Design review of a nanobody against PTS sugar transporter subunit IIA

The surface covered by this nanobody was a patch of helices, loops and strand, mixing hydrophobic side chains with basic ones, on PTS sugar transporter subunit IIA from Calditrichota (possibly a single domain of it). All structures and binding effects here are model predictions, and experiments might show otherwise.

Target sequence: MRLTDVLKKELVDISLKGTTRDNCIKELISKLKSAEGIKNSNSIFDAVLEREKIMTTGVGNGIAIPHCKHTDSPKFSVCLGINSDGVDFQSIDKKPVNIIFLLVGPENNPGLHIKLLSRISRLMSNEELRGQLLACKSAEEAFNFIQEEENYFFEID

Starting nanobody sequence: QVQLVESGGGLVQTGDSLRLSCAASGRLFSDLSMGWFRQAPGKERELVAAIWWVPGGTYYADFAKGRFTISRDNAKNMLYLRMSSLKPEDTAVYYCAATDGDFFDPPWEDLEYWGQGTQVTVSS

Computed backbone of the complex, before any changes:
């Protein structure tokens, strides 16, 4: 399974409005609810916040990957949000976060959770890709940059 | 396959410093996220500190902040934990752990690679 199998153009928001971590996560969950028909979004939000309390998902370089496993998410979904002003995630490098990937999926496939988290982290290690995402003018453009980098990764492997 | 071997444990006194080492073999060290865990008798294994492959990415448990420093030397394939101001409650077996995933994520027992452990005993 590839990241672009679960991240779709309609799950990309290149202009998040939230000024706090929690509000940005809420915006992304709202986008997931609208696009995927998730019924129990408040329970999913609570689960994402519970995970964040264990250890920040602000992993450095302006990236955060808030996530949870939840019975109300029967399939994997990824939302991408970009906030050019930056949001405090209490990141491990103590810098603001500009690029946020929300990952939600079922509890019965923990191995795929780890693989998707690792795929996102690997793609976001590319400084050029991060710069391209920050400069995007549309959700489609952002999605295409991610898809192109993921296709290159597969061709090498 | 990654093999991890810890060293540097021992018996020390309260207030002493100690440096633990973890040698990694079998794969490119720079592709791994790694960390130190500890387990006292009758307690669950707990994260002490972690280092991501992402530059500047380190994490410390609250009890370790200000006292412990994680570092690594990619050229030598070595992970280190410098412990200072040691207390009796730091007595535990210390484990080096690593994952092929670029992201350290609980539950910790799911991490792919673990060392044998090295005993640290801090006397009063």

Residues are numbered sequentially along each chain, without an antibody numbering scheme, and every mutation is in the binder. At the start, the binder's CDR2 lay against target Met55, Ile92 and the helix bearing Ser121. Its CDR3 touched Ile54, Val59 and His67 and formed salt bridges with Arg51 and Arg122. Each variant was made from the current lead, initially this design, and compared with it.

Variant 1. Against the target, G57K in CDR2 with F103L in CDR3 made for a worse predicted binder. Gly57 had only grazed target Ile92, whereas Phe103 had packed against Thr57, Val59 and His67. The variant could not be placed with confidence, so its contacts were unknown. Leucine may have filled the aromatic site poorly, or lysine may have strained the loop. The starting design remained the lead.

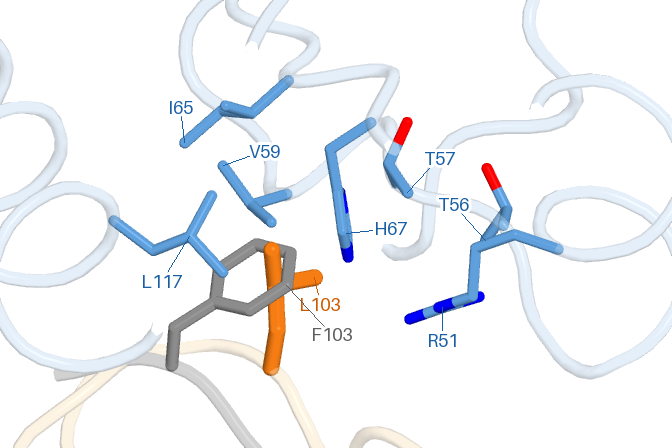
F103L beside target Val59, Ile65 and His67, with the old side chain gray, the new one orange and target residues blue. Only one of the repeated predictions is pictured each time, with dashes for its possible hydrogen bonds; the description keeps to bonds found in a majority of the models.

Variant 2. Adding D102A and F104M to CDR3 was predicted to tighten binding. Alanine gave up the salt bridge from Asp102 to target Arg122 and barely reached Ser121. Met104, like the phenylalanine before it, only brushed Arg51 and Met55, and binder Trp108 lost its packing on Met55. These contacts did not explain the gain, though the salt bridge was evidently dispensable. Both mutations were carried forward.

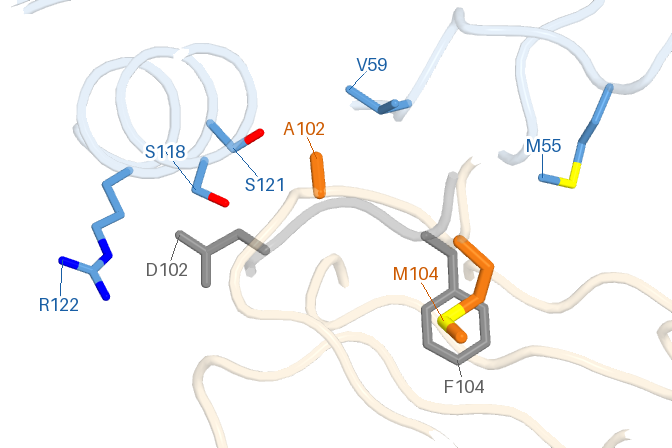
D102A and F104M with target Met55, Ser121 and Arg122.

Variant 3. Here G101Q and M104S, both in CDR3, were examined, and predicted binding was greatly diminished. Gly101 had lain at the edge of target Ser118, and Met104 at the edge of Arg51 and Met55. No reliable pose emerged. Since neither residue had made much contact, a disturbed loop shape was one possible cause. The lead was unchanged.

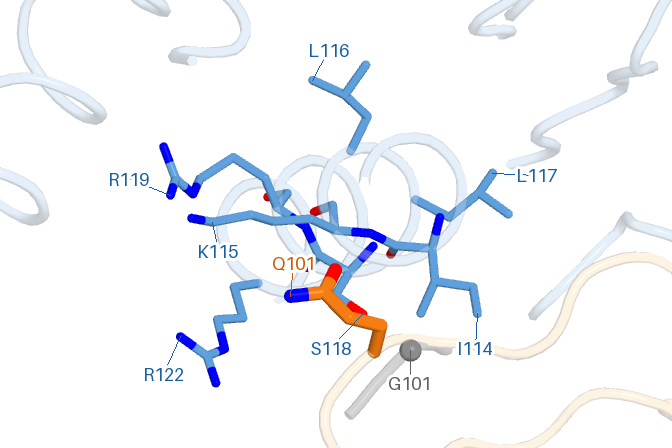
G101Q laid onto the earlier design's pose, near target Leu117, Ser118 and Arg122.

Variant 4. The expected effect on affinity of V54F in CDR2 with D105T in CDR3 was about nil. Asp105 had formed a salt bridge with target Arg51 and both hydrogen-bonded to and packed against His67; threonine hydrogen-bonded to both without the charge. Phe54 packed on Val59 and Ser125, where valine had only skimmed Val59 and Asn61. Binder Trp52 and Asp110 gained packing, while Trp53 lost Ser121. Gains and losses may have cancelled, and neither mutation was kept.

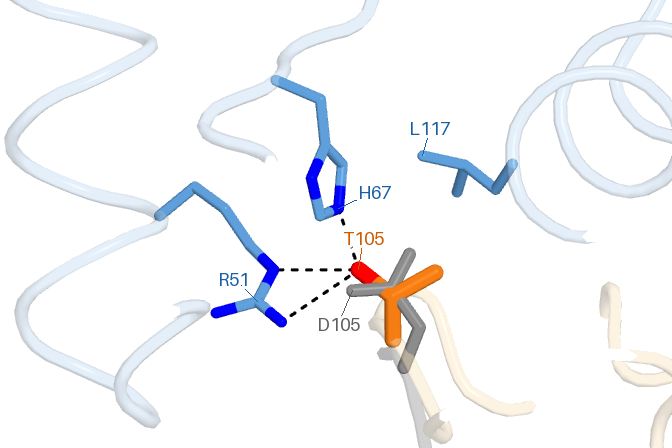
D105T with target Arg51 and His67.

Variant 5. Against the target, the CDR3 pair P107D and D110L made for a better binder in the model. Pro107 had hardly touched target Lys69, but aspartate formed a salt bridge with it, as did binder Glu109. Leu110 packed on target Pro110 and His113, where aspartate had made only glancing contact with Pro110 and Ile114. Some packing was lost elsewhere, including binder Phe103 on Val59. Both changes plausibly suited their surroundings, an acid facing a lysine and a hydrophobic group facing a largely nonpolar helix end. This became the current lead.

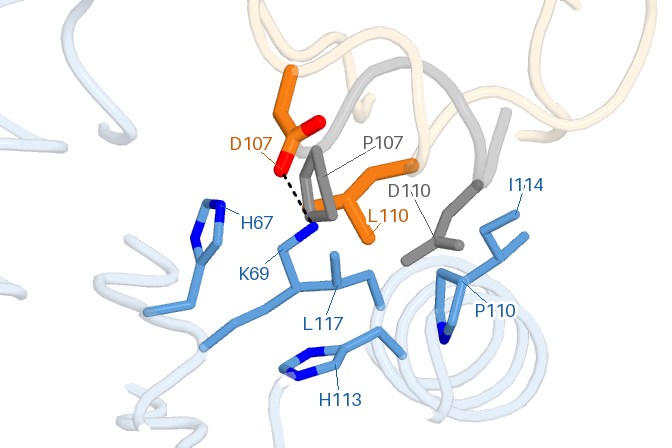
D110L and P107D with target Lys69, Pro110 and His113, the old binder laid onto the new pose.

Variant 6. Adding P106R and L110I to CDR3 was predicted to weaken binding sharply. Pro106 had packed against target Arg51, Ile54 and Met55, and Leu110 against Pro110 and His113. The model found no convincing pose. Arginine would have put a positive charge beside Arg51 and removed the proline's rigidity, although isoleucine's different branching could also have mattered. Both were discarded.

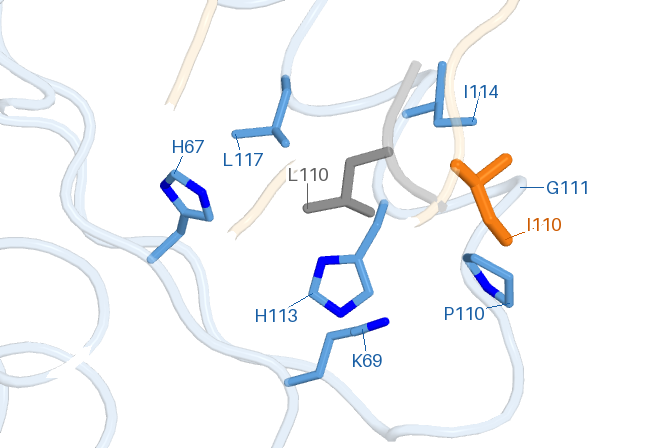
L110I laid onto the earlier design's pose, near target Pro110, His113 and Ile114.

Variant 7. Here D100Y and P106T in CDR3 were examined, and modelled binding was diminished. Tyr100 still packed on target Arg122 but lacked the aspartate's salt bridge. Thr106 barely met Arg51 and Ile54, losing the proline's close fit. The pose shifted: binder Val54 and Thr99 gained contacts, while Phe103 left His67 and Leu117, and Asp105 lost its hydrogen bond to His67. Proline may have been holding this stretch in register. The lead stood.

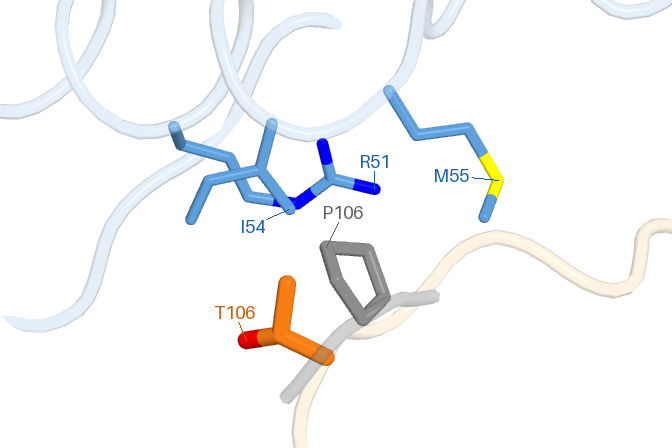
P106T with target Arg51, Ile54 and Met55.

Variant 8. The predicted effect on affinity of D31R in CDR1 with G101T in CDR3 was strongly beneficial. Neither original residue had held a steady contact. Thr101 packed on target Leu117 and Ser118, binder Asp100 gained a backbone hydrogen bond to Ser118, and Trp52 and Trp53 picked up Thr56 and Ser121. Packing was lost from Trp53 to Ser125 and from Asp100 to Arg122. Arg31 sat near the like charge of target Arg122, ordinarily a liability. A compact threonine seating the loop on the helix was therefore the more appealing explanation, but it was never tested alone. Both mutations entered the lead.

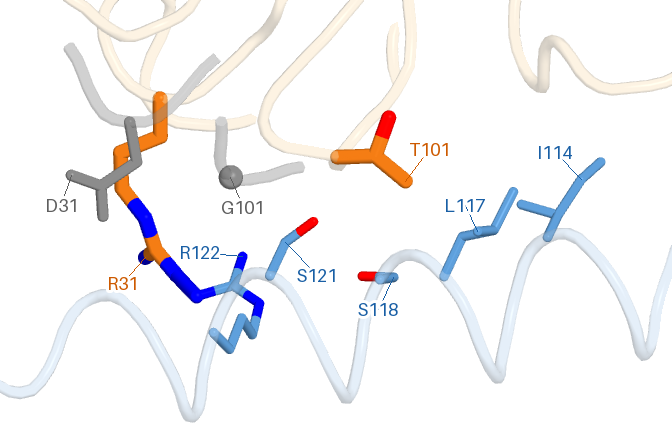
G101T and D31R with target Leu117, Ser118 and Arg122.

Variant 9. Against the target, Y59H in CDR2 with L110Y in CDR3 made for a far worse predicted binder. His59 kept the tyrosine's packing on target Met55. Tyr110 touched only Pro110, whereas leucine had by then also covered His113 and Ile114. Binder Glu109 lost its salt bridge to Lys69 and Trp52 lost Thr56, though Trp53 regained Ser125. The large ring probably fitted poorly and displaced its neighbor. The variant was dropped.

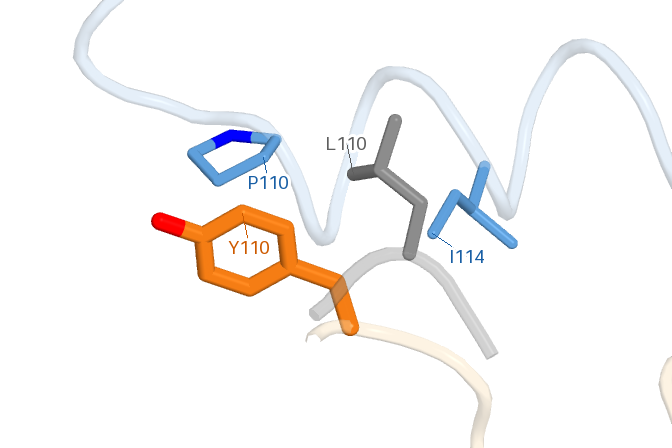
L110Y with target Pro110 and Ile114, the old binder laid onto the new pose.

Variant 10. Adding W53V in CDR2 and D100E in CDR3 was expected to weaken binding. Trp53 had rested on target Ser121, and Asp100 had made the backbone hydrogen bond to Ser118. Neither replacement held a steady contact, and binder Trp52 again lost Thr56. Valine was probably too short to reach the helix, while glutamate may have altered the local backbone. Neither was retained.

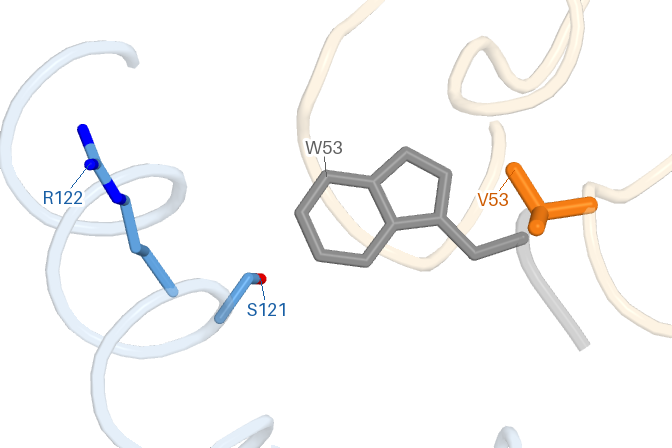
W53V with target Ser121 and Arg122.

Variant 11. Here Y59F in CDR2 and D105S in CDR3 were examined, and predicted binding was reduced. Phe59 still packed on target Met55. Ser105 only brushed Arg51 and Met55, giving up the salt bridge to Arg51 and the hydrogen bond to His67. Threonine had bonded to both in variant 4, so losing those polar links may have mattered more than losing the charge itself. The lead was kept.

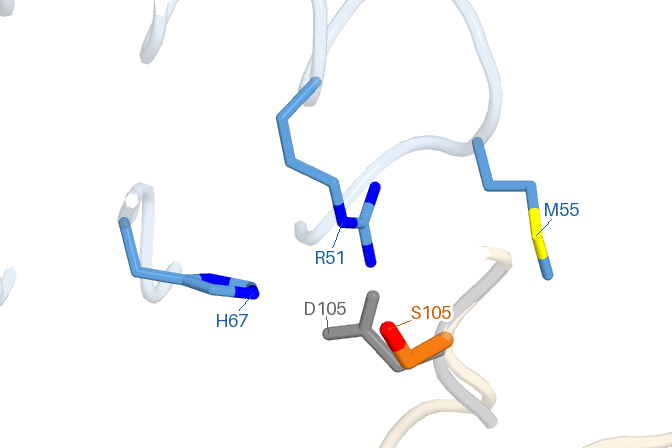
D105S with target Arg51, Met55 and His67.

Variant 12. The computed effect on affinity of T99Y and E109V in CDR3 was severely detrimental. Thr99 had just reached target Ile114, and Glu109 had paired with Lys69. The variant's pose was too uncertain to read. Valine could not have kept the salt bridge, and tyrosine may have crowded the base of the loop. Both were set aside.

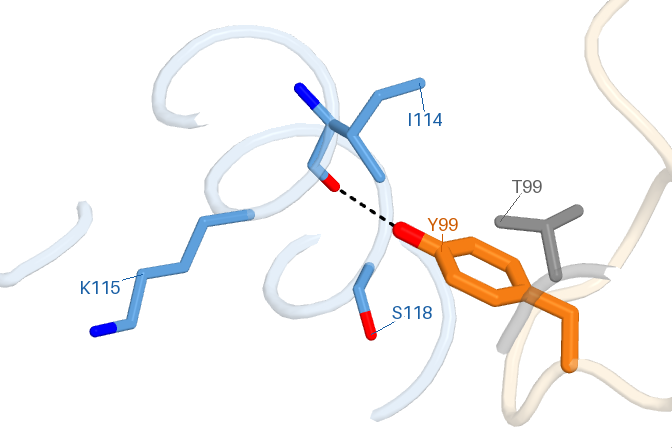
T99Y with target Ile114, Lys115 and Ser118.

Variant 13. Against the target, D100Y and E109W in CDR3 made for a much worse modelled binder. Tyr100 lost the backbone hydrogen bond to target Ser118 and only skimmed that residue and Arg122. Trp109 exchanged the Lys69 salt bridge for packing on Pro110, and binder Trp52 lost Thr56. Aromatic bulk apparently did not repay the lost polar contacts, and the lead was unchanged.

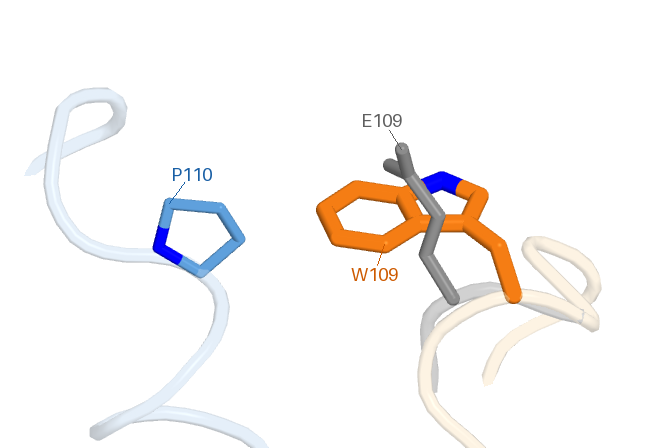
E109W with target Pro110, the old binder laid onto the new pose.

Variant 14. Adding T101I and F103Y to CDR3 was predicted to make binding far weaker. Ile101 packed on target Leu117 and Ser118, as threonine had. Tyr103 kept the phenylalanine's contacts with Val59, Ile65 and His67 and added a hydrogen bond to His67, but lost Leu117. Binder Trp52 lost Thr56 and Val59, and Arg31 moved away from Arg122. The slightly larger side chains may have unseated the loops, though the contacts only partly explained so large a drop. Neither was carried forward.

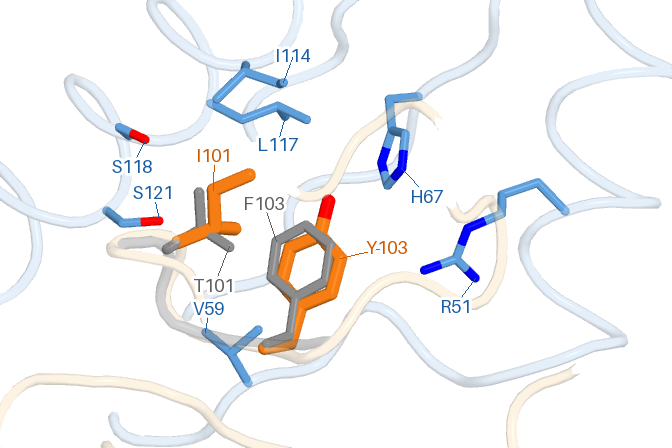
F103Y and T101I with target Val59, His67, Leu117 and Ser118.

Variant 15. Here W52F and T58A in CDR2 were examined, and computed binding was diminished. Trp52 had spanned target Met55, Thr56, Val59 and Ile92, while phenylalanine reached only Met55 and Ile92. Ala58 lost the threonine's faint contact with Ile92. The smaller ring probably left too much of this patch uncovered. The lead stayed in place.

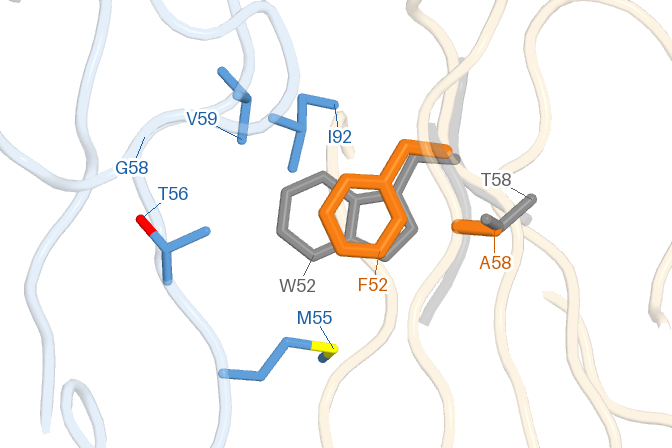
W52F and T58A with target Met55, Thr56, Val59 and Ile92.

Variant 16. The expected effect on affinity of A102R and L111S in CDR3 was detrimental. Ala102 had packed on target Val59 and made a backbone hydrogen bond to Ser121. Arginine kept the packing but bonded to the Val59 backbone instead. Ser111, like leucine, scarcely touched Ile114. Binder Glu109 gained packing on Pro110, but Trp52 lost Val59 and Trp53 lost Ser121, suggesting that the long side chain crowded CDR2. The variant was not kept.

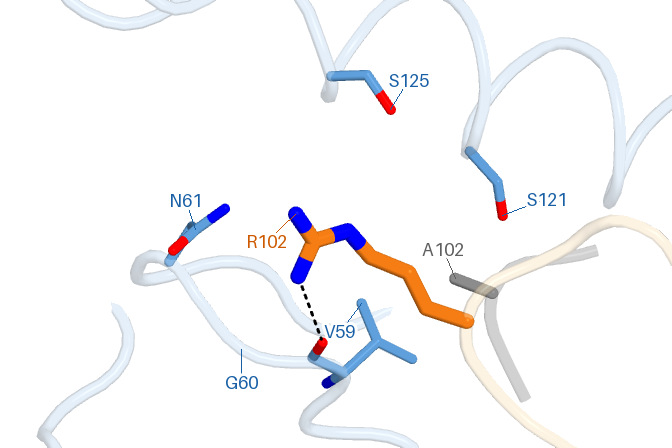
A102R with target Val59, Gly60 and Ser121.

The best design overall was variant 8, carrying D31R, G101T, D102A, F104M, P107D and D110L. It was predicted to bind far better than the start, with a confidently modelled interface.

Final nanobody sequence: QVQLVESGGGLVQTGDSLRLSCAASGRLFSRLSMGWFRQAPGKERELVAAIWWVPGGTYYADFAKGRFTISRDNAKNMLYLRMSSLKPEDTAVYYCAATDTAFMDPDWELLEYWGQGTQVTVSS

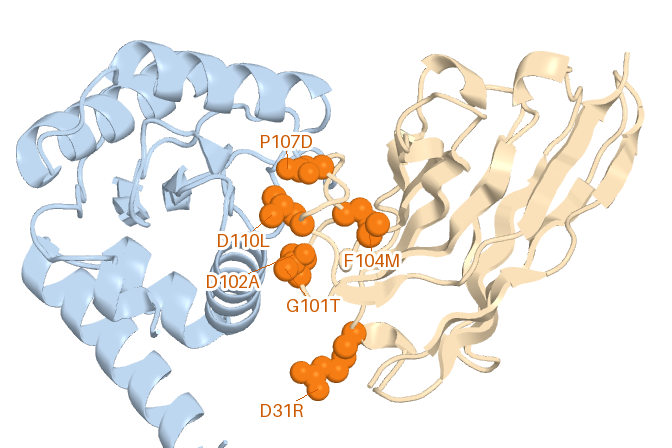
The final complex, with the target pale blue, the binder pale orange and side chains that differ from the start as orange spheres.

Because mutations came in pairs, preferences at single positions remained inferences. The predictions favored hydrophobic cover by binder Trp52 over target Met55, Thr56, Val59 and Ile92, by Phe103 over Val59, Ile65, His67 and Leu117, by Pro106 against Arg51, Ile54 and Met55, and by Leu110 against Pro110, His113 and Ile114. Along the target helix from Leu117 to Ser121, they favored compact binder residues (Asp100, Thr101 and Ala102), with Trp53 alongside. They also favored acids at binder 107 and 109 facing target Lys69, and a side chain at 105 able to bond to both Arg51 and His67, whereas a salt bridge to Arg122 was not needed. They argued against enlarging the lead's residues at 99 to 103, putting aromatics at 109 or 110, shrinking either CDR2 tryptophan, or replacing Pro106.